Tuning a minibinder against a DUF6876 domain-containing protein

The chemical problem at this site is that greasy and charged groups sit side by side. Exposed aromatic and aliphatic side chains offer surface to bury, while nearby glutamates, arginines and backbone groups need polar partners if they are to give up water. The target is a DUF6876 domain-containing protein from Acaryochloris thomasi RCC1774, possibly just one domain of it, and the binder is a helical, 65-residue minibinder.

Target sequence: MKPKELEQRLRQFQPSPTRHRHFTGLLYTDGILYIIEKLEIEWLVLAIATHQKGTSITASKELQQFQCWKFHNGSTPVLFCYRDRLNTSPEFGRQVRATAFPLPELELFVVEGCLMLPSEYEGS

Starting binder: MSRLDRYVARARRFLRENGVTGLSERQIVRLALHFLLKDRGKMKALRNEAAAQRAVDRYLRSKRQ

Co-folded model of the target and the binder:
């Protein structure tokens, strides 16, 4: 699938009450199920899921309610977590291994323990 | 060696290479099952987590004999 077609497809997911349970305990939406089944993003889902147990998350009710995760796929791929959509000061950041991911970046939200696409977030 | 044995080794290597820690043995085997089914084009089977966990249980029991 071409990158622009993928971006368009991801924008078509809408808010829904349907939740799937990842084996790490993290919940996720239909949009996340789609990219898990179609793309090689297991490392990203695992990194986000295991981070939920970290003290930066467990000690912060604000982060438990909302996290903005951004993956930047370039010559030095990086993964950031922000407390809001302004993306001014990351709560967490690390370099990650380069992948064959077809987009230059991917934005995901974790909302009350549920990983989702921005198009699936009702607070937008 | 079962096919899942090879995928367990792959899952352990994947976790180490990506710096992911804290998964239990059950979760590592479950990740291995994910890789196996993805390679076989059967990802829809993972939508039933109870069935996936039963497959993990069968594997773990087979390793204890």
């Amino acid at each position: 699938m071409k990158p622009k077609e993928l971006e368009q497809r991801l924008r078509q997911f809408q808010p829904s009450p349907t939740r799937h349970r990842h084996f790490t305990g993290l919940l996720y939406t239909d949009g996340i199920l789609y990219i898990i089944e179609k793309l090689e993003i297991e490392w990203l889902v695992l990194a986000i899921a295991t981070h939920q147990k970290g003290t930066s998350i467990t000690a912060s009710k604000e982060l438990q309610q909302f996290q903005c995760w951004k993956f930047h796929n370039g010559s030095t791929p990086v993964l950031f977590c922000y407390r809001d959509r302004l993306n001014t000061s990351p709560e967490f950041g690390r370099q990650v291994r380069a992948t064959a991911f077809p987009l230059p970046e991917l934005e995901l939200f974790v909302v009350e323990g549920c990983l989702m696409l921005p198009s699936e977030y009702e607070g937008s | 060696m079962s096919r899942l044995d090879r995928y367990v080794a792959r899952a352990r290597r994947f976790l180490r290479e990506n710096g992911v820690t804290g998964l239990s043995e059950r979760q590592i085997v479950r990740l291995a099952l994910h890789f196996l089914l993805k390679d076989r084009g059967k990802m829809k089977a993972l939508r039933n987590e109870a069935a996936a966990q039963r497959a993990v249980d069968r594997y773990l029991r087979s390793k204890r004999q």

All structures here are computer models, and the binding effects are predicted from those interfaces, not measured. Each variant is a single mutation of the baseline, meaning the best binder so far.

1. E17G removes a side chain from the binder's first helix, where Glu17 lies against the target's Arg97 and forms a salt bridge with it. After this mutation, the binder shows a predicted loss in affinity, so the baseline stays. Gly17 only grazes Arg97. The lost contact may be responsible, though glycine also tends to destabilize helices.

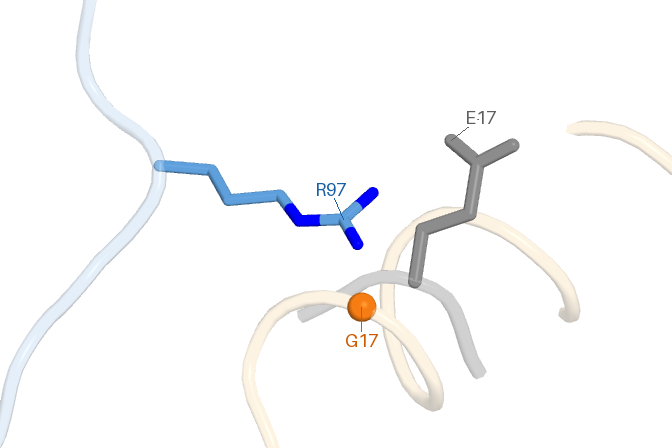
E17G beside the target's Arg97, with the old side chain gray, the new one orange and target residues blue. Each close-up shows one of several predicted models, with close polar atoms joined by dashes; the text counts only contacts that most of the models share.

2. N18Q lengthens the next binder residue by one methylene. Asn18 hydrogen bonds through its backbone to the target's Arg94. The mutation is expected to raise affinity, and it enters the baseline. Gln18 keeps that bond, packs against the target's Trp43 and Arg97, and hydrogen bonds to the Arg97 backbone. The binder's Lys38 also gains a bond to the target's Ile36 backbone. The extra reach probably lets one side chain supply both packing and a polar contact.

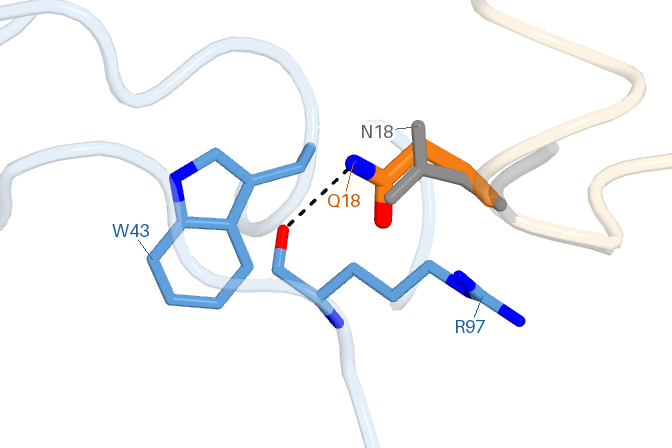
N18Q with the target's Trp43 and Arg97.

3. Q18Y puts an aromatic ring where Gln18 meets the target's Trp43, Arg94 and Arg97. Predicted binding is essentially unaltered, and Gln18 stays. Tyr18 retains the packing and the Arg94 bond, but both its bond to the Arg97 backbone and the one from the binder's Lys38 to Ile36 disappear. Meanwhile the binder's Glu17 pairs with Arg97 again, and its Val20 contacts the target's Leu46 and Ala47. These gains and losses may cancel.

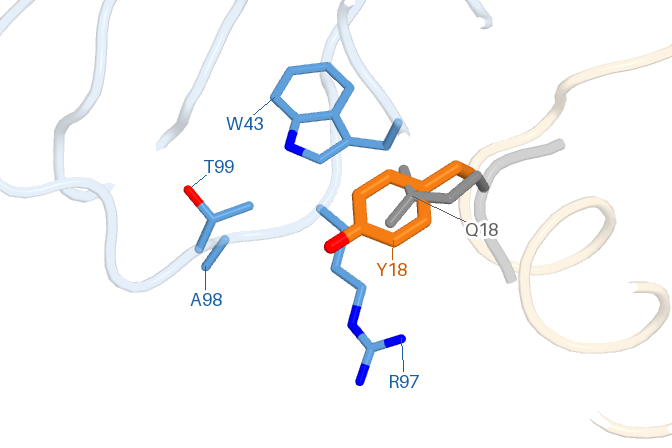
Q18Y with the target's Trp43, Arg97, Ala98 and Thr99.

4. R47A truncates Arg47, which forms a salt bridge from the binder's third helix to the target's Glu37. With alanine in place, the binder plausibly binds much worse, and the mutation is dropped. Ala47 has no lasting contact, and the pose shifts. The binder's Phe14 leaves the target's Glu42 and Trp43 for its Leu46, Ala47 and Thr50, while Gln18 comes off Trp43. The link to Glu37 seems to help hold the whole binder in register.

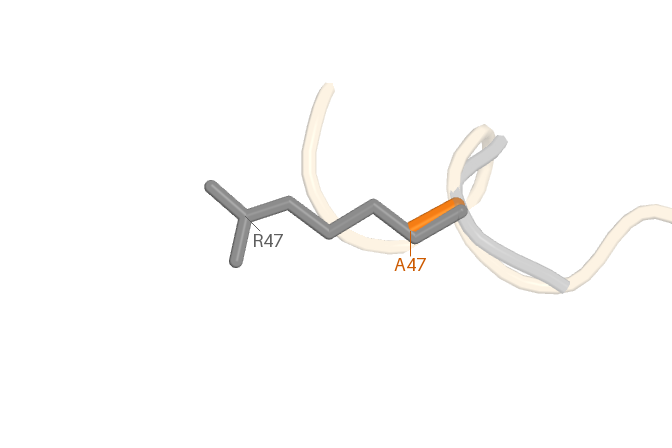
R47A, with the old binder laid onto the new pose and no target residue near enough to draw.

5. V20I adds a methyl group in the loop after the binder's first helix, where Val20 just brushes the target's Leu46 and Thr50. This variant is predicted to bind more strongly and becomes the baseline. Ile20 rests properly against Leu46. The likely explanation is that a slightly longer hydrophobic side chain closes a gap without disturbing the pose.

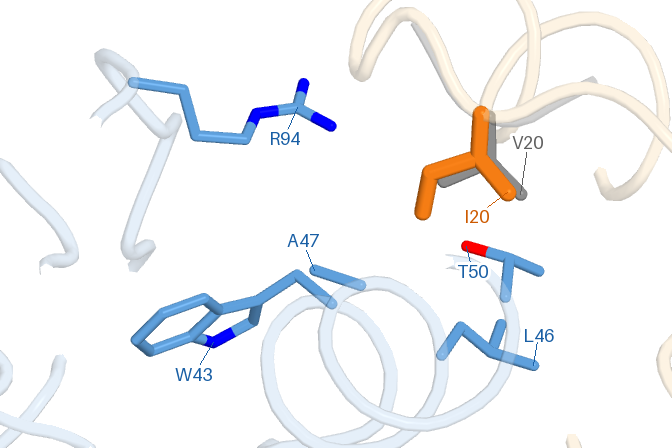
V20I with the target's Trp43, Leu46, Ala47, Thr50 and Arg94.

6. R47Y swaps the binder's salt-bridge partner for the target's Glu37 for a neutral aromatic residue. Predicted binding is flat against the baseline, so Arg47 remains. Tyr47 hydrogen bonds to Glu37 and packs against the target's Leu33. Taken with alanine, this suggests that the position needs enough length to engage Glu37, but that a hydrogen bond plus packing can substitute for charge.

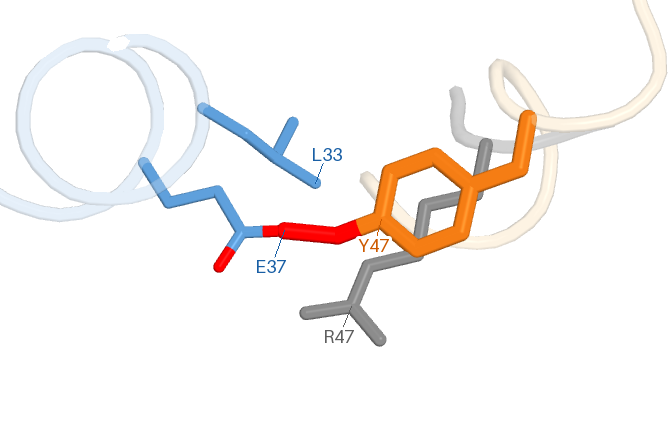
R47Y with the target's Leu33 and Glu37.

7. L31Q makes a position in the binder's second helix polar. Leu31 sits against the target's Phe23 and Leu46. The modelled affinity is on a par with the baseline, which keeps leucine. Gln31 touches the same two residues, although the binder's Gln27 loses its hydrogen bond to the Phe23 backbone. Glutamine's methylenes presumably provide enough of the nonpolar surface.

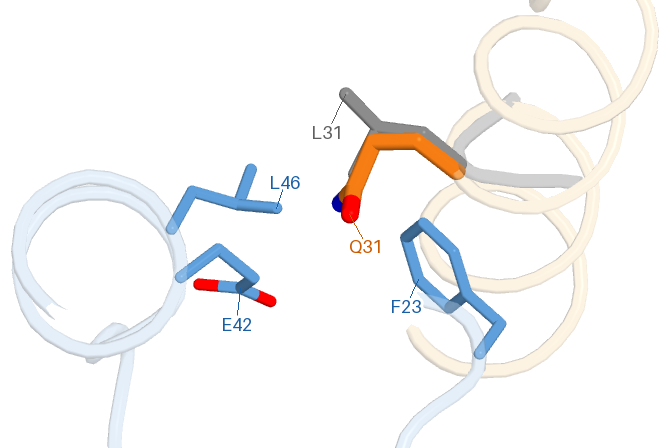
L31Q with the target's Phe23, Glu42 and Leu46.

8. R30Y replaces Arg30, another residue of the binder's second helix that lies against the target's Phe23. The mutation is expected to lower affinity sharply and is not kept. Tyr30 still touches Phe23. Elsewhere, the binder's Glu49 gains a salt bridge to the target's Arg21, and its Gln18 stops packing on Arg97. These changes do not readily explain so large a drop. One possibility is that arginine offers a cation–π interaction with the ring.

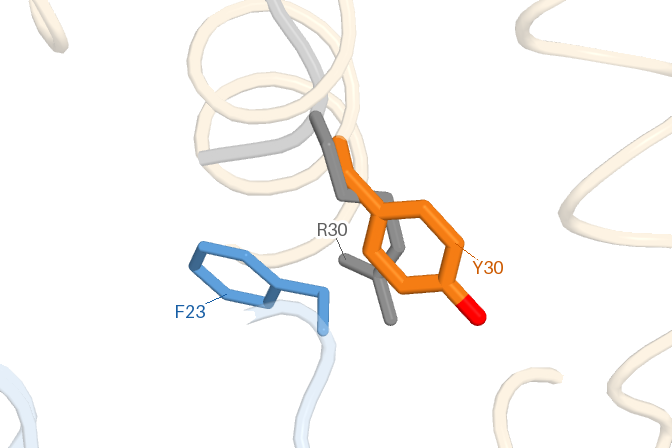
R30Y with the target's Phe23.

9. L23F enlarges Leu23, a binder loop residue that only skims the target's Leu46 and Thr50. Predicted binding is greatly reduced, so leucine stays. The new ring contacts the target's Thr24, Thr50 and Lys53, but the pose moves. The binder's Phe14 comes off Glu42, and its Gln18 loses both the Trp43 packing and the bond to the Arg97 backbone. The ring probably fits only by displacing more valuable contacts.

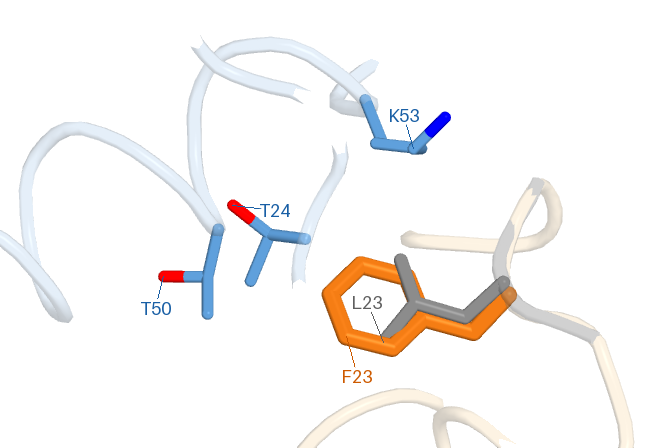
L23F with the target's Thr24, Thr50 and Lys53, the old binder laid onto the new pose.

10. Q18H tries an imidazole in place of Gln18, which contacts the target's Trp43, Arg94 and Arg97. The binder plausibly binds about the same, and the baseline is unchanged. His18 keeps the Trp43 packing and the Arg94 bond but gives up Arg97. The binder's Ile20 gains contact with Trp43, while its Lys38 loses the bond to Ile36. Glutamine, tyrosine and histidine all reach Trp43, which may be their shared advantage over asparagine.

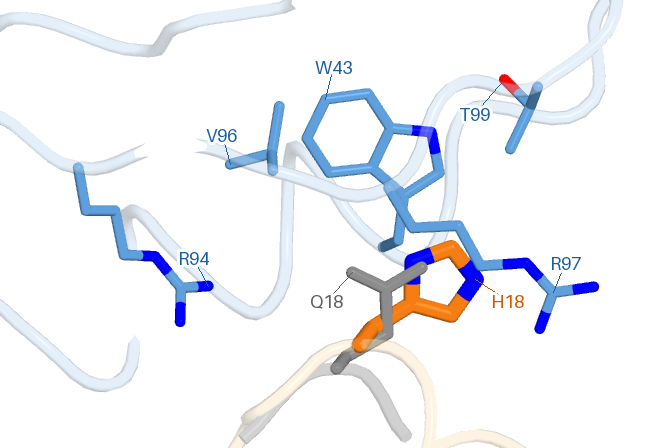
Q18H with the target's Trp43, Arg94, Val96, Arg97 and Thr99.

11. R30E reverses the charge of the binder's Arg30, next to the target's Phe23. The variant is predicted to bind far less strongly and is discarded. Glu30 maintains the contact, the binder's Phe14 gains one with Leu46, and its Gln27 loses the bond to the Phe23 backbone. That bond also disappears in L31Q with no clear penalty, so it is an unlikely sole cause. Tyrosine and glutamate both lack a positive charge, which fits the cation–π idea without proving it.

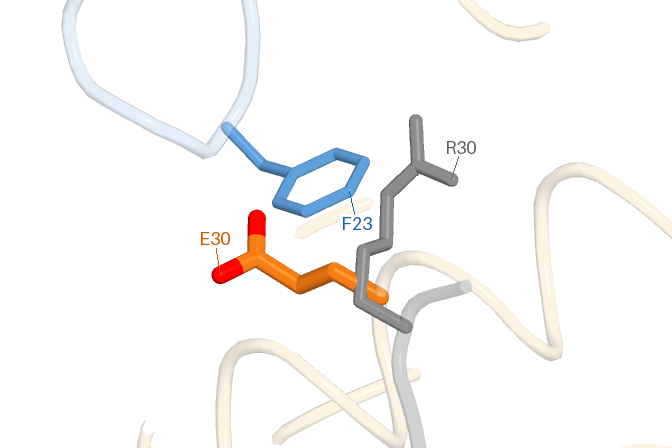
R30E with the target's Phe23.

12. K38R exchanges one cation for another in the binder's second helix. Lys38 forms a salt bridge with the target's Glu42 and hydrogen bonds to the backbone at its Ile36 and Leu39. Predicted binding goes up, and Arg38 joins the baseline. It preserves all of those interactions and adds packing against the target's Glu40. The broad guanidinium group likely suits this cluster of oxygen atoms, offering more hydrogen-bond donors and more surface than an amine.

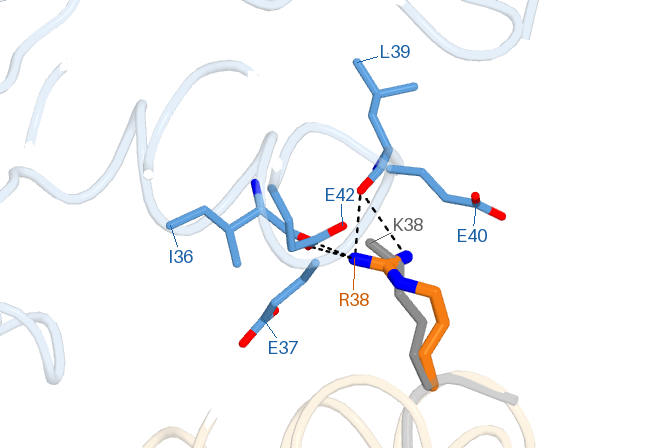
K38R with the target's Ile36, Glu37, Leu39, Glu40 and Glu42.

13. Q27Y brings a large ring to the binder's second helix, where Gln27 packs against the target's Phe23 and hydrogen bonds to its backbone. The predicted loss in affinity is large, and glutamine stays. The model cannot place this variant reliably, so there are no new contacts to interpret. Tyrosine may be too bulky or rigid here, but that is a guess.

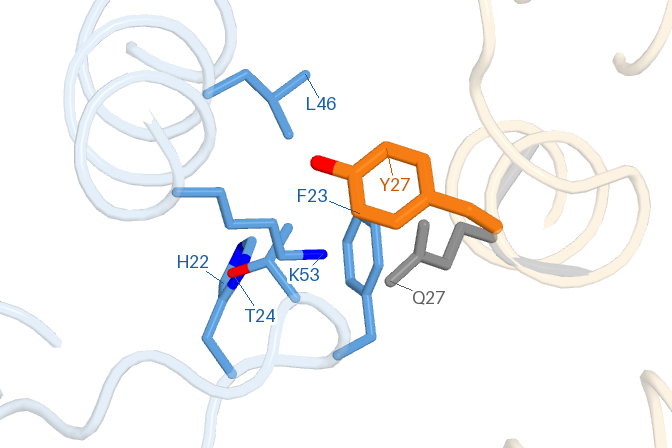
Q27Y laid onto the earlier design's pose, with the target's His22, Phe23, Thr24, Leu46 and Lys53.

14. Q27H offers a smaller ring in place of the same Gln27 and its two interactions with the target's Phe23. The mutation is expected to lower affinity and is not adopted. His27 reproduces both the packing and the backbone hydrogen bond, so the contacts do not explain the difference. A flexible amide may simply achieve better geometry.

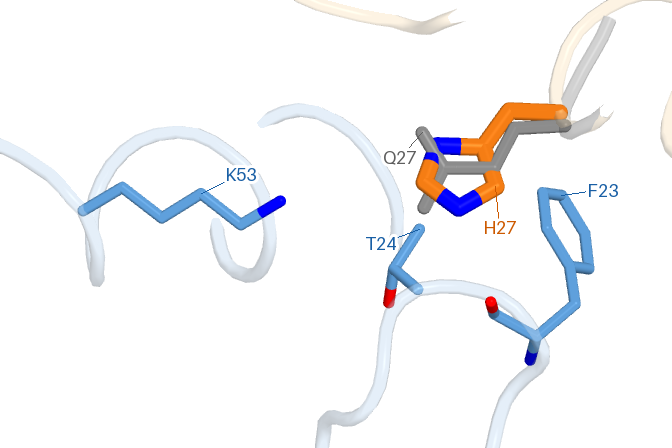
Q27H with the target's Phe23, Thr24 and Lys53.

15. Q27L replaces the amide that bonds to the target's Phe23 backbone with a hydrocarbon of similar size. Predicted binding is reduced, and Gln27 again remains. Leu27 touches the target's Phe23, Thr24 and Lys53, but the hydrogen bond is gone and the pose shifts. The binder's Phe14 trades Glu42 for the target's Ala47 and Thr50. Its Gln18 loses Trp43 and the Arg97 backbone bond, bonding to His51 instead. Across all three substitutions, glutamine's shape and polarity appear to matter together.

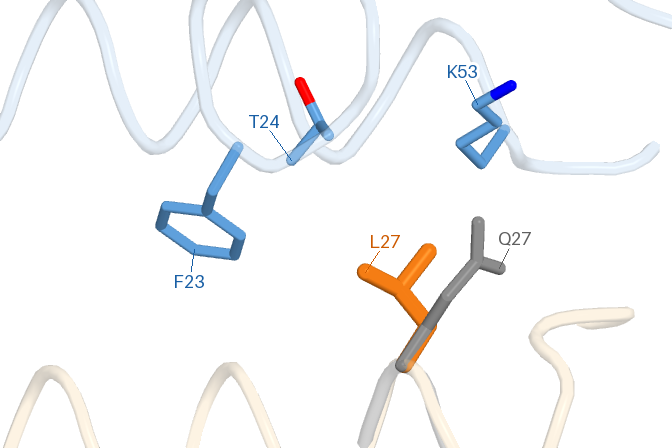
Q27L with the target's Phe23, Thr24 and Lys53, the old binder laid onto the new pose.

16. E17Q neutralizes the binder's Glu17, which in this baseline makes only glancing contact with the target's Arg97. The binder plausibly binds about as well as before, so glutamate is retained. Gln17 is just as peripheral. The charge seems dispensable here, suggesting that the earlier glycine penalty could reflect a weaker helix, or a contact that mattered more in the starting design.

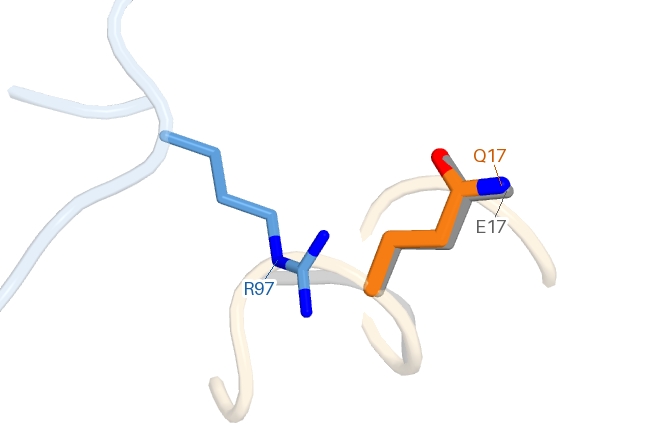
E17Q with the target's Arg97.

The best design overall carries N18Q, V20I and K38R. It is predicted to bind far better than the starting binder, and its interface is modelled with confidence.

Final binder: MSRLDRYVARARRFLREQGITGLSERQIVRLALHFLLRDRGKMKALRNEAAAQRAVDRYLRSKRQ

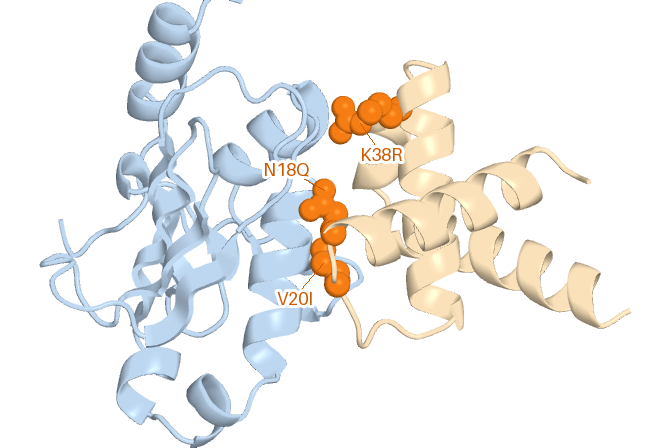
The whole final complex, with the target pale blue, the binder pale orange and the side chains that differ from the start as orange spheres.

So what does this target want? On its acidic side, the predictions favor arginine at binder position 38, engaging Glu42 and the nearby backbone, and a long hydrogen-bond donor at 47, arginine or tyrosine, for Glu37. The binder's His34 and Phe35 also contact Glu42, and its Met43 contacts Glu37, although none of these three was varied.

Around the target's Trp43 and Leu46, the predictions favor modest extra reach: glutamine, tyrosine or histidine at binder position 18, and isoleucine at 20. The binder's Phe14, also unvaried, lies against Glu42 and Trp43. At the target's Phe23, they favor keeping the binder's Gln27 and Arg30, while position 31 accepts leucine or glutamine.

The changes they disfavor are glycine at binder position 17, phenylalanine at 23, rings or leucine at 27, tyrosine or glutamate at 30, and alanine at 47. Be wary of new contacts that come with a shifted pose, because every variant seen to move that way is predicted to bind worse.